Student: Which surface does this antibody Fv cover on its target, a putative restriction endonuclease from Actinomycetes, or possibly one domain of it?

Target: MPIHTRRHGRVQGGERDRTLERRCYARAGIPLYLLCDRELETVTLHSEPGSNDYRTVLSVTYGKSLLLPEPFGFELETADLI

Starting binder: VH: EVQLVQSGAEVKKPGSSVKVSCKASGGTYNFYAISWVRQAPGQGLEWMGVIIRQLGFTDYAQKFQGRVTITADESTSTAYMELSSLRSEDTAVYYCARKEYPYDGKLKFYWGQGTLVTVSS VL: NFMLTQPHSVSESPGKTVTISCTRSSGSIGINYVQWYQQRPGSAPTTVIYRDSNRPSGVPDRFSGSIDSSSNSASLTISGLKTEDEADYYCQSFDSSLGERVFGGGTKLTVL

Modelled complex:
Amino acid sequence: MPIHTRRHGRVQGGERDRTLERRCYARAGIPLYLLCDRELETVTLHSEPGSNDYRTVLSVTYGKSLLLPEPFGFELETADLI
Amino acid sequence: EVQLVQSGAEVKKPGSSVKVSCKASGGTYNFYAISWVRQAPGQGLEWMGVIIRQLGFTDYAQKFQGRVTITADESTSTAYMELSSLRSEDTAVYYCARKEYPYDGKLKFYWGQGTLVTVSS
Amino acid sequence: NFMLTQPHSVSESPGKTVTISCTRSSGSIGINYVQWYQQRPGSAPTTVIYRDSNRPSGVPDRFSGSIDSSSNSASLTISGLKTEDEADYYCQSFDSSLGERVFGGGTKLTVL
């Protein structure tokens, strides 16, 4: 799939695990990585995978629209994710 | 235009499971989300969960965690909602609702006709 | 979490205008988008407003949605009422802290 979606609730210490997972997907060349964070009430898109991590990041507050770049090319309603 | 056709009414015993289908006909290749919403007799609407297959995303309302499974089969354009450990208070009409994202147009919304599930001894 | 409160029923004559309110109990109504659904008796719901004020294709422009920050409410306004508008109307928003969708209790619109 051209996108991987990760959900996060409130868990102390979980940030390192999310970072390691995201970097694995970037190294595997998965174009998009989407983080739905219920604690921060944000949806974060990582794009442009590099050798160790994604090179581009965009965050919106939950419930706002988020542009998904190609191959999608539309404004996703982030309310559908949480 | 998409039409959503749901499977027929079911009568179930407490403790059993039900699996409701929602087939899209006349569909497009647009990105879409499928939600499941239920309505007990004489009551309002209650959201159960959502699937967005193109994102590999599925989520459920906290009330239904552990009892509901929402899946989709893209080859048949059919979404499914399975509810286990049925109780009498699960008696309701179950609806699928589709939100479509046309590439450069307004969002489109479709609702299935509903599936009555009756749970009685 | 929060509740959305709607009047139980409203009524108005054909050709007139009705407004159905949807008041959020805590937190700002403007934080998350509000949708409105119409459900005619014996029928499935249909979506008549999304993102506070947008109409899907096929919904007449006599349906409009708005947000009022001062009363912490959303409103569905139906002008030029027709007998076919007689239905139950539900507002819906999101509780982003719980990841839940919240529905109002519904309003029965009678067109007399």
């Amino acid at each position: 799939m051209p996108i991987h979606t990760r959900r996060h609730g409130r868990v102390q210490g979980g940030e390192r695990d999310r970072t390691l997972e995201r970097r694995c997907y970037a190294r595997a060349g998965i174009p998009l990585y989407l983080l739905c964070d219920r604690e921060l009430e944000t949806v974060t898109l990582h794009s442009e995978p590099g050798s160790n991590d994604y090179r581009t990041v965009l965050s919106v507050t939950y419930g706002k629209s988020l542009l998904l770049p190609e191959p999608f090319g539309f404004e996703l309603e982030t309310a559908d994710l949480i | 235009e998409v039409q959503l056709v749901q499977s027929g009414a079911e009568v179930k015993k407490p403790g059993s499971s039900v699996k409701v289908s929602c087939k899209a006909s006349g569909g497009t290749y647009n990105f879409y989300a499928i939600s499941w919403v239920r309505q007990a007799p004489g009551q309002g609407l209650e959201w159960m969960g959502v699937i967005i297959r193109q994102l590999g995303f599925t989520d459920y309302a906290q009330k239904f965690q552990g009892r509901v499974t929402i899946t989709a089969d893209e080859s048949t354009s059919t979404a499914y909602m399975e509810l286990s450990s049925l109780r009498s208070e699960d008696t309701a009409v179950y609806y699928c609702a589709r939100k479509e994202y046309p590439y450069d147009g307004k969002l489109k919304f479709y609702w299935g006709q509903g599936t009555l599930v009756t749970v009685s001894s | 979490n929060f509740m959305l409160t709607q009047p139980h029923s409203v009524s108005e004559s054909p050709g007139k205008t009705v407004t159905i309110s949807c008041t959020r109990s805590s937190g700002s109504i403007g934080i998350n988008y509000v949708q409105w659904y119409q459900q005619r008796p014996g029928s499935a719901p249909t979506t008549v407003i999304y993102r506070d004020s947008n109409r899907p294709s096929g919904v007449p422009d006599r349906f409009s949605g708005s947000i009022d920050s001062s009363s912490n409410s959303a409103s569905l306004t139906i002008s030029g009422l027709k007998t076919e508008d007689e239905a139950d109307y539900y507002c819906q928003s999101f509780d982003s802290s719980l990841g839940e969708r919240v529905f109002g209790g519904g309003t029965k619109l009678t067109v007399l």

Tutor: It covers strands, loops and a helical stretch near the end of the target sequence. Target Phe72, Phe74 and Leu76 form a hydrophobic patch, Glu70, Glu77 and Asp80 supply negative charge, and Arg7 and Arg38 supply positive charge. All structures and binding outcomes here are computed predictions, not measurements. HC and LC mark the binder's heavy and light chains, each numbered sequentially rather than by an antibody scheme.

Student: The first trial puts tyrosine in place of LC Arg51. Is that a stronger or weaker binder than the start?

Tutor: Much weaker, by prediction. This CDR-L2 arginine lies against target Glu77, forms a salt bridge with it and hydrogen bonds to target Ser65. The tyrosine variant has no reliable pose, so I can only infer that losing the charge pair hurts. The start remains the running best.

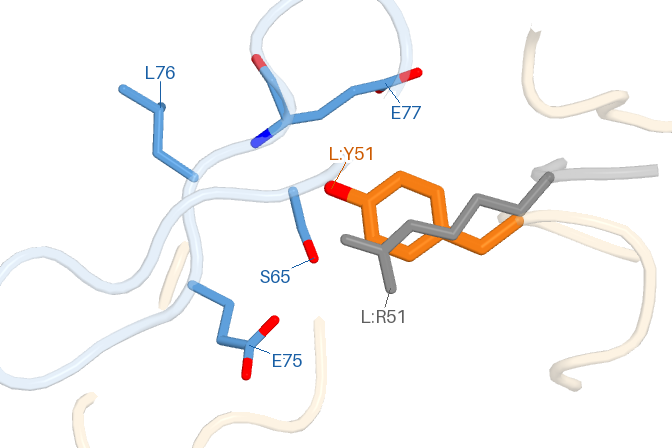
Tyrosine (orange) in place of LC Arg51 (gray), with target Ser65 and Glu77 in blue. Throughout, dashed lines are the polar contacts of just the one model drawn; the text goes by what most predictions agree on, which may be fewer bonds.

Student: Estimate whether lysine in place of LC Phe94 improves, impairs or maintains binding.

Tutor: It likely impairs binding, so phenylalanine stays. The CDR-L3 ring rests on target Ala79, and a flexible, charged side chain probably suits that nonpolar contact poorly. Where the lysine variant sits is uncertain.

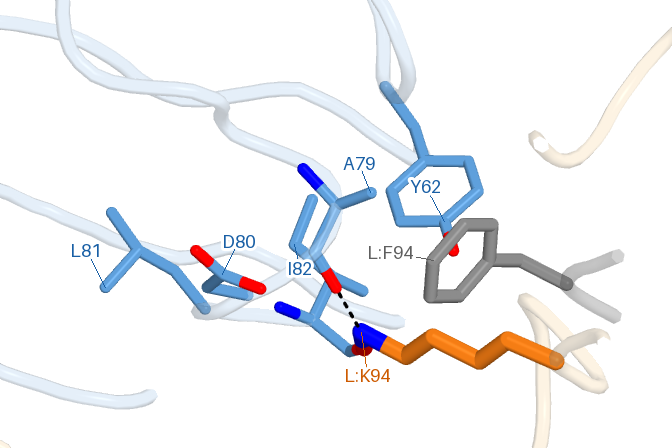
Lysine in place of LC Phe94, with target Tyr62, Ala79 and Ile82.

Student: Does leucine in place of LC Tyr33 weaken or strengthen the binder's grip?

Tutor: It weakens the predicted grip and is dropped. In CDR-L1, tyrosine packs against target Gly63. Leucine makes a backbone-to-backbone hydrogen bond there instead, while LC Ser96 loses contact with target Tyr62. The new bond apparently does not repay the lost packing.

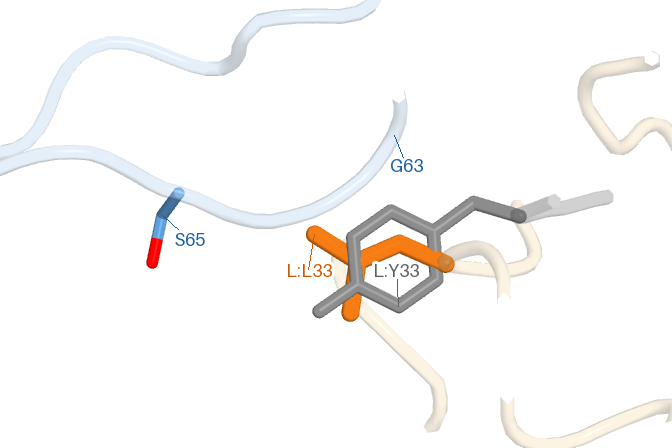
Leucine in place of LC Tyr33, with target Gly63 and Ser65.

Student: Does leucine in place of LC Gly99 strengthen binding?

Tutor: Yes, predicted binding strengthens, and this becomes the running best. The CDR-L3 glycine only grazes target Arg38 and Ile82, whereas leucine nestles against both and against target Tyr62. HC Trp47 and LC Phe94 also gain contact with Ile82, and Phe94 reaches target Gly63. Leucine seems to fill a gap and bury nonpolar surface.

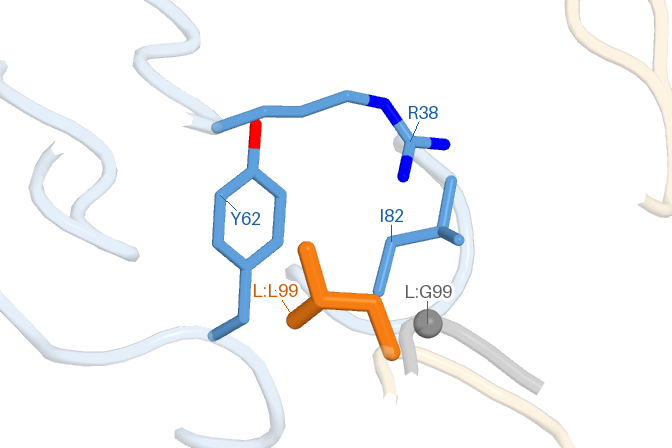
Leucine in place of LC Gly99, with the old binder laid onto the new pose beside target Arg38, Tyr62 and Ile82.

Student: How would binding shift with threonine in place of HC Leu55?

Tutor: It would likely weaken sharply, so leucine stays. This CDR-H2 residue touches target Ile3, and its backbone hydrogen bonds to target Thr5. Threonine is shorter, more polar and branched near the backbone, any of which might spoil the fit, but there is no dependable pose to check.

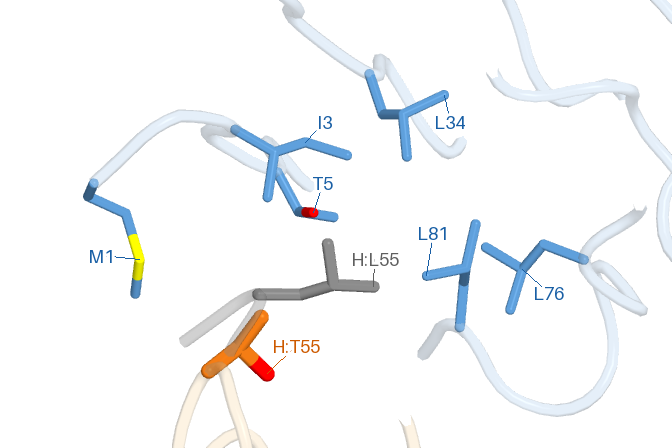
Threonine in place of HC Leu55, with target Ile3 and Thr5.

Student: With glutamine in place of LC Leu99, is the binder stronger or weaker than the running best?

Tutor: Weaker, as modelled, so leucine is kept. Glutamine still meets target Arg38 and Ile82 but misses Tyr62, and LC Phe94 loses target Gly63. Taken with glycine, this suggests that the site favors nonpolar bulk able to reach the tyrosine.

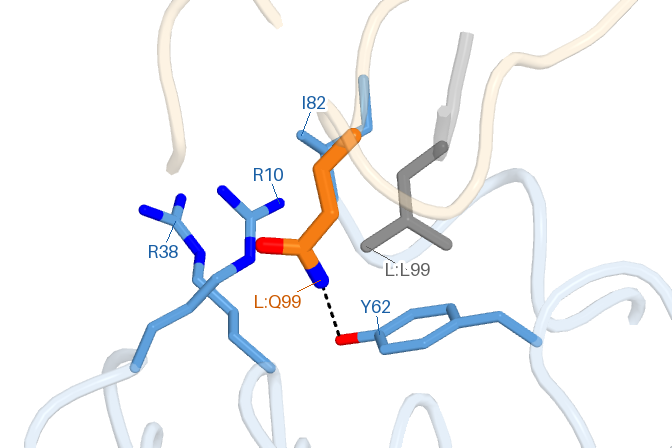
Glutamine in place of LC Leu99, with target Arg38, Tyr62 and Ile82.

Student: The next trial returns to tyrosine in place of LC Arg51, now alongside LC Leu99. What is your estimate?

Tutor: It likely impairs binding severely and is again discarded. Here arginine hydrogen bonds to the backbone of target Glu75 and still pairs with Glu77. The variant cannot be placed with confidence. The added CDR-L3 packing does not seem to make this arginine dispensable.

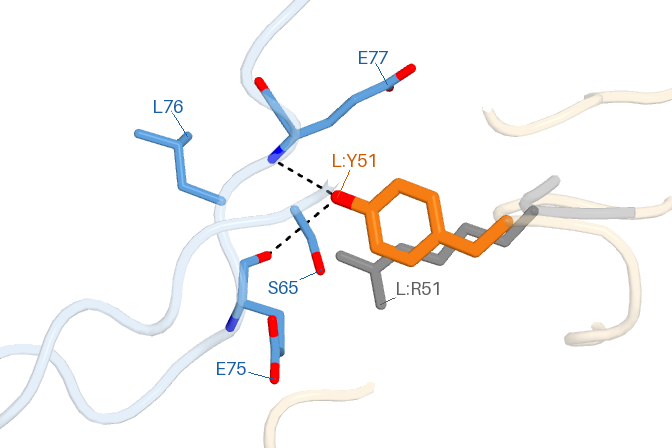
Tyrosine in place of LC Arg51, with target Glu75 and Glu77.

Student: Does tyrosine in place of HC Phe31 loosen or tighten the grip?

Tutor: It is predicted to loosen it, so phenylalanine stays. That CDR-H1 ring contacts target Phe72, Phe74 and Leu76, and tyrosine keeps only the first two. HC Leu55 picks up Phe72 and Leu76, but HC Tyr101 loses its hydrogen bond to the backbone of target Glu77. The added hydroxyl may sit awkwardly on so hydrophobic a patch.

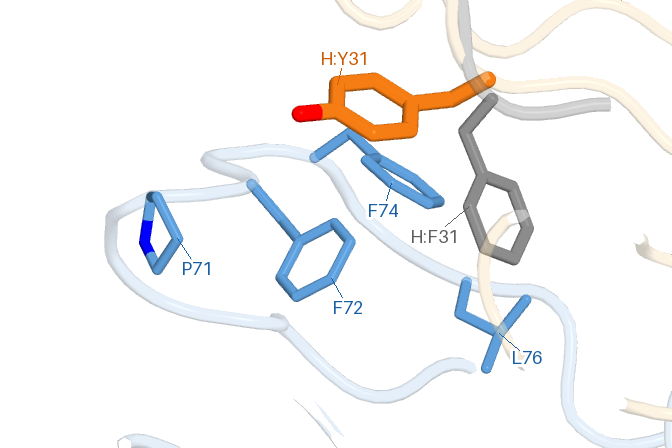
Tyrosine in place of HC Phe31, with target Phe72, Phe74 and Leu76.

Student: Does tyrosine in place of LC Arg101 strengthen binding?

Tutor: No, predicted binding gets much weaker, and arginine remains. In the running best, this CDR-L3 residue hydrogen bonds to the backbone of target Ala79. Tyrosine may lack the geometry or charge to replace it, though the variant's pose is too uncertain to tell.

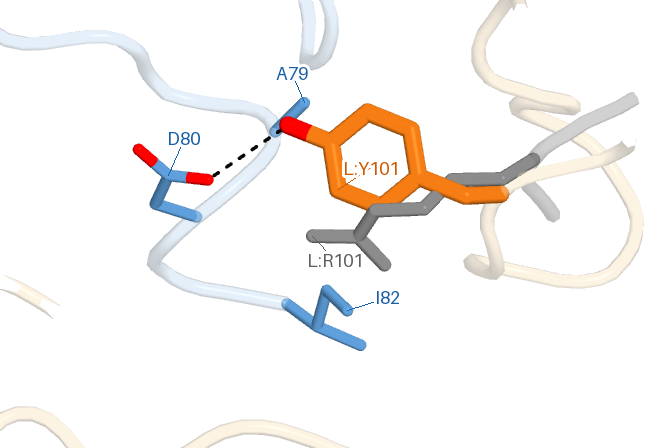
Tyrosine in place of LC Arg101, with target Ala79, Asp80 and Ile82.

Student: How would binding shift with lysine in place of HC Tyr103?

Tutor: It would probably strengthen, and the change is carried forward. This CDR-H3 position trades packing against target Phe72 for a salt bridge with Glu70. HC Val50 gains contact with target Asp80, and HC Tyr101 with Glu77. Three contacts go: HC Trp47 with target Ile82, the HC Leu55 backbone bond to Thr5, and the HC Lys99 salt bridge to Glu77. The new charge pair plausibly helps outweigh those losses.

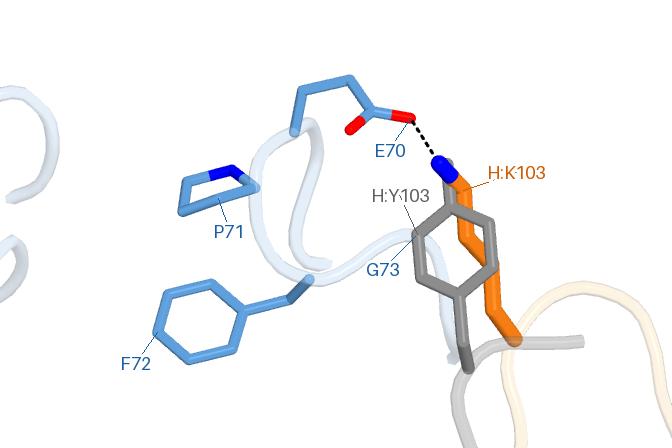
Lysine in place of HC Tyr103, with target Glu70 and Phe72.

Student: Does methionine in place of HC Gln54 make a stronger or weaker binder?

Tutor: Neither. It is predicted to be about on par with the running best, which keeps glutamine. In CDR-H2, glutamine only brushes target Met1 and Ile3, and methionine only brushes Met1 and Phe72. HC Lys103 gains contact with Phe72, but position 54 looks too peripheral for this change to matter.

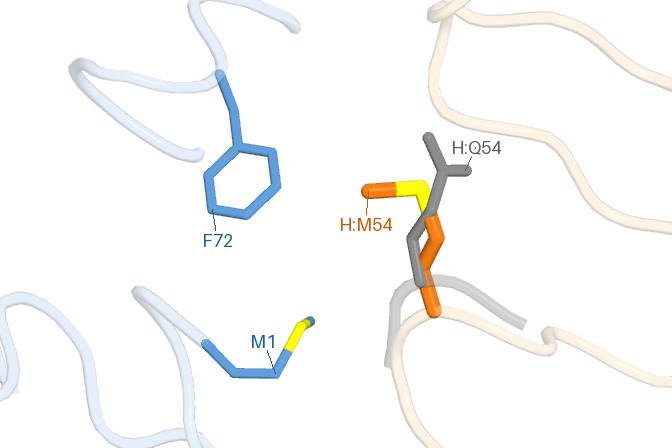
Methionine in place of HC Gln54, with target Met1 and Phe72.

Student: Estimate what arginine in place of HC Leu107 does to binding.

Tutor: It likely improves it, giving a new running best. The CDR-H3 leucine merely leans on target Glu77, while arginine forms a salt bridge with it and hydrogen bonds to the backbone of Glu75. That looks like a better match for an acidic strand. HC Leu55 regains its bond to target Thr5 and HC Lys99 its bridge to Glu77, while HC Asp59 shifts its packing from target Ile82 to Arg7. HC Phe31 loses target Leu76, and HC Val50 loses Asp80.

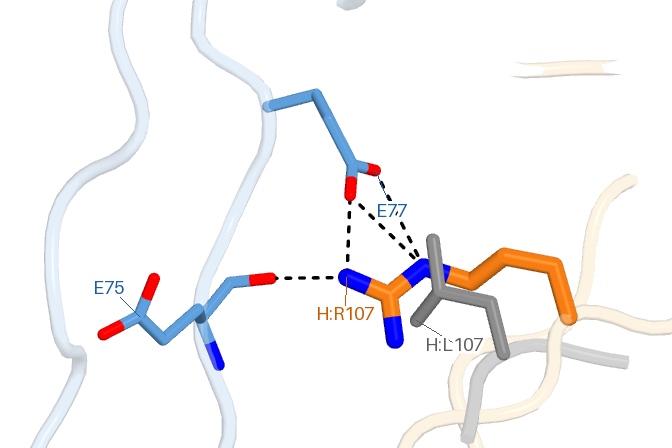
Arginine in place of HC Leu107, with target Glu75 and Glu77.

Student: Does valine in place of LC Leu98 weaken or strengthen the grip?

Tutor: It greatly weakens the modelled grip and is dropped. The backbone of this CDR-L3 leucine hydrogen bonds to target Arg10, whereas valine makes no lasting contact. Despite some new packing elsewhere, LC Leu99 also loses Arg10, HC Phe57 loses target Thr5, and LC Arg101 loses its bond to the backbone of target Ile82. The side chain may help shape the loop.

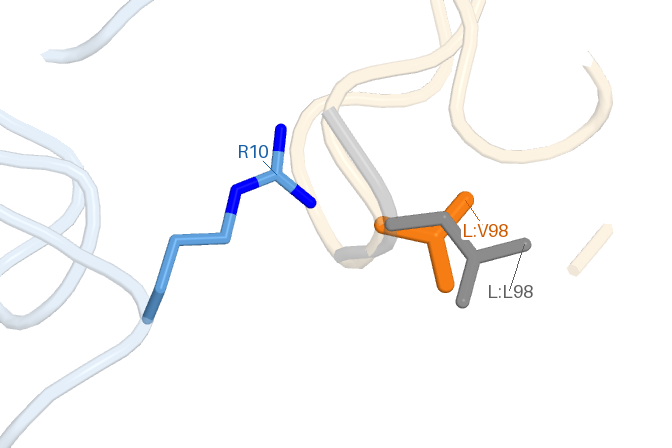
Valine in place of LC Leu98, with target Arg10.

Student: Does aspartate in place of LC Leu98 strengthen binding?

Tutor: No, binding is expected to be far weaker, so leucine stays. Aspartate could in principle pair with target Arg10, yet it finds no steady partner. LC Leu99 loses Arg10 and HC Asp59 stops packing against target Arg7, although LC Arg101 gains packing on Ile82. Two very different replacements both lose the backbone bond, which supports a role for leucine in positioning the loop.

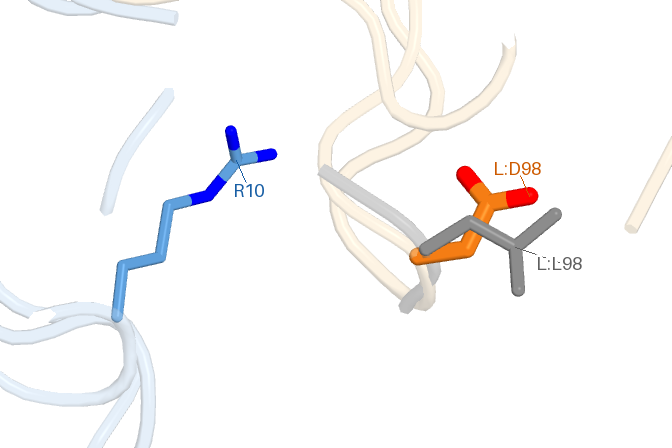
Aspartate in place of LC Leu98, with target Arg10.

Student: How would binding shift with glutamate in place of HC Asp59?

Tutor: It would likely weaken a great deal, so aspartate is retained. Both acids form salt bridges from CDR-H2 to target Arg7 and Arg38. Glutamate, however, packs against target Ile82 instead of Arg7, and the LC Leu98 bond to target Arg10 disappears. With the charge unchanged, the extra length is the probable cause.

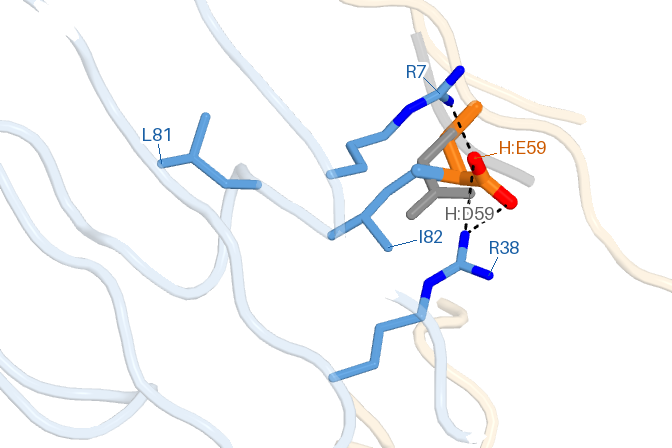
Glutamate in place of HC Asp59, with target Arg7, Arg38 and Ile82.

Student: Is the variant with isoleucine in place of LC Arg101 stronger or weaker than the running best?

Tutor: Far weaker in the prediction, and it is not kept. Isoleucine touches target Ile82 but cannot make arginine's hydrogen bond to its backbone. HC Trp47 and HC Asp59 also gain contact with Ile82, while LC Leu98 and LC Leu99 lose target Arg10. Extra packing seems a poor substitute for the polar anchor.

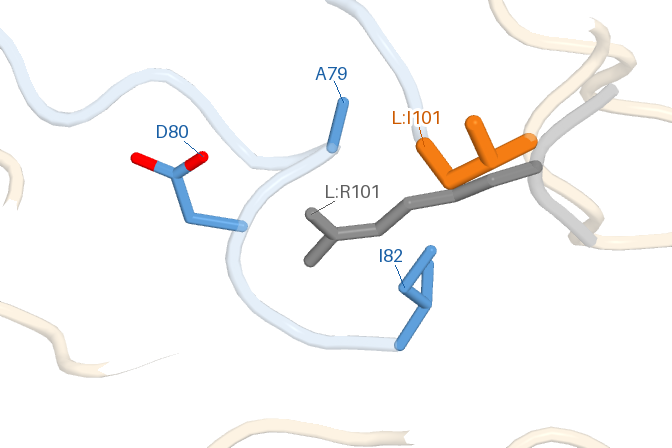
Isoleucine in place of LC Arg101, with target Ala79, Asp80 and Ile82.

Student: Estimate the effect of valine in place of HC Leu55.

Tutor: It likely impairs binding heavily, so leucine remains. Valine keeps the contacts with target Ile3 and Thr5 and adds Phe72, so the local contacts do not explain the drop. Farther away, LC Leu98 and LC Leu99 lose target Arg10. Valine and threonine are both short and beta-branched, which may alter how the binder seats.

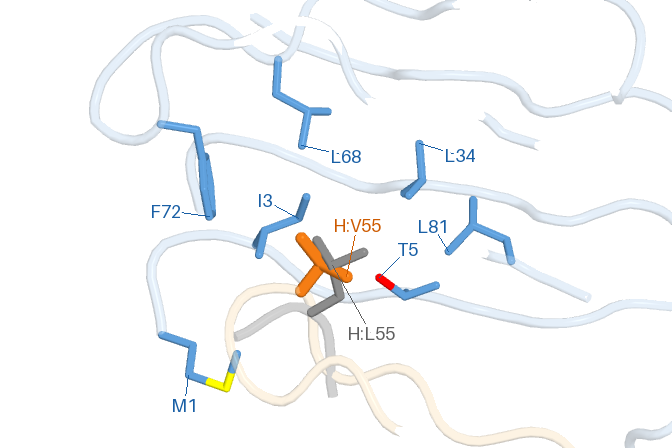
Valine in place of HC Leu55, with target Ile3, Thr5 and Phe72.

Student: Does tyrosine in place of LC Phe94 weaken or strengthen the grip?

Tutor: It weakens the predicted grip greatly and is set aside. Phenylalanine now contacts target Tyr62, Gly63, Ala79 and Ile82, and tyrosine keeps only the last two. HC Trp47 gains Ile82, but HC Phe57 loses target Thr5 and Cys36, and HC Asp59 loses its packing on Arg7. There may be no room for the hydroxyl.

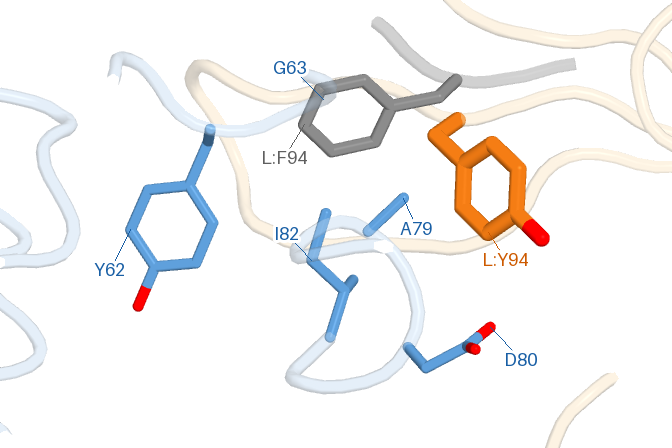
Tyrosine in place of LC Phe94, with target Tyr62, Gly63, Ala79 and Ile82.

Student: Which design is best overall?

Tutor: The one with leucine in place of LC Gly99, lysine in place of HC Tyr103 and arginine in place of HC Leu107. It is predicted to bind far better than the start, with a confidently modelled interface.

Final binder: VH: EVQLVQSGAEVKKPGSSVKVSCKASGGTYNFYAISWVRQAPGQGLEWMGVIIRQLGFTDYAQKFQGRVTITADESTSTAYMELSSLRSEDTAVYYCARKEYPKDGKRKFYWGQGTLVTVSS VL: NFMLTQPHSVSESPGKTVTISCTRSSGSIGINYVQWYQQRPGSAPTTVIYRDSNRPSGVPDRFSGSIDSSSNSASLTISGLKTEDEADYYCQSFDSSLLERVFGGGTKLTVL

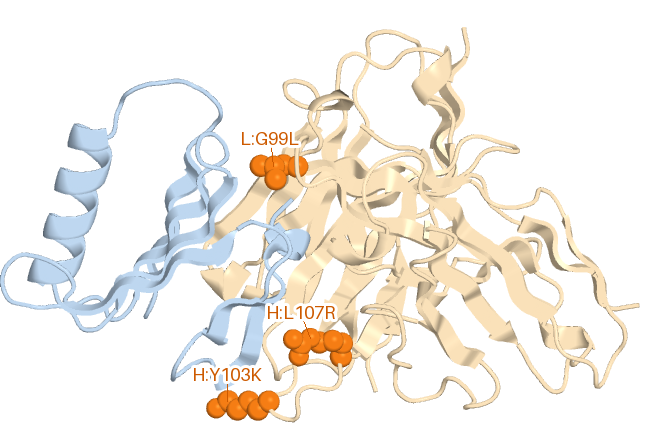
The whole final complex, with the target pale blue, the binder pale orange and the side chains that differ from the start as orange spheres.

Student: What does this target want from a binder?

Tutor: The predictions favor positive side chains facing its acids: HC Lys103 at Glu70, and HC Arg107 and LC Arg51 at Glu77. They also favor the short acid HC Asp59 at target Arg7 and Arg38, and LC Arg101 bonding to the backbone at the end of the target chain.

For packing, they favor LC Leu99 and LC Phe94 around target Tyr62 and Ile82, HC Phe31 on target Phe72 and Phe74, and HC Leu55 beside target Ile3. Leucine is also preferred at LC 98, whose backbone holds target Arg10. HC Phe57, Thr58, Lys99 and Tyr101 and LC Ser97 make contacts too, but no trial tests them.

The predictions argue against removing the two LC arginines, adding hydroxyls to the two tested phenylalanines, or giving those leucine positions shorter or more polar side chains. Even leucine to valine or aspartate to glutamate can cost much predicted binding, with contacts lost well away from the change.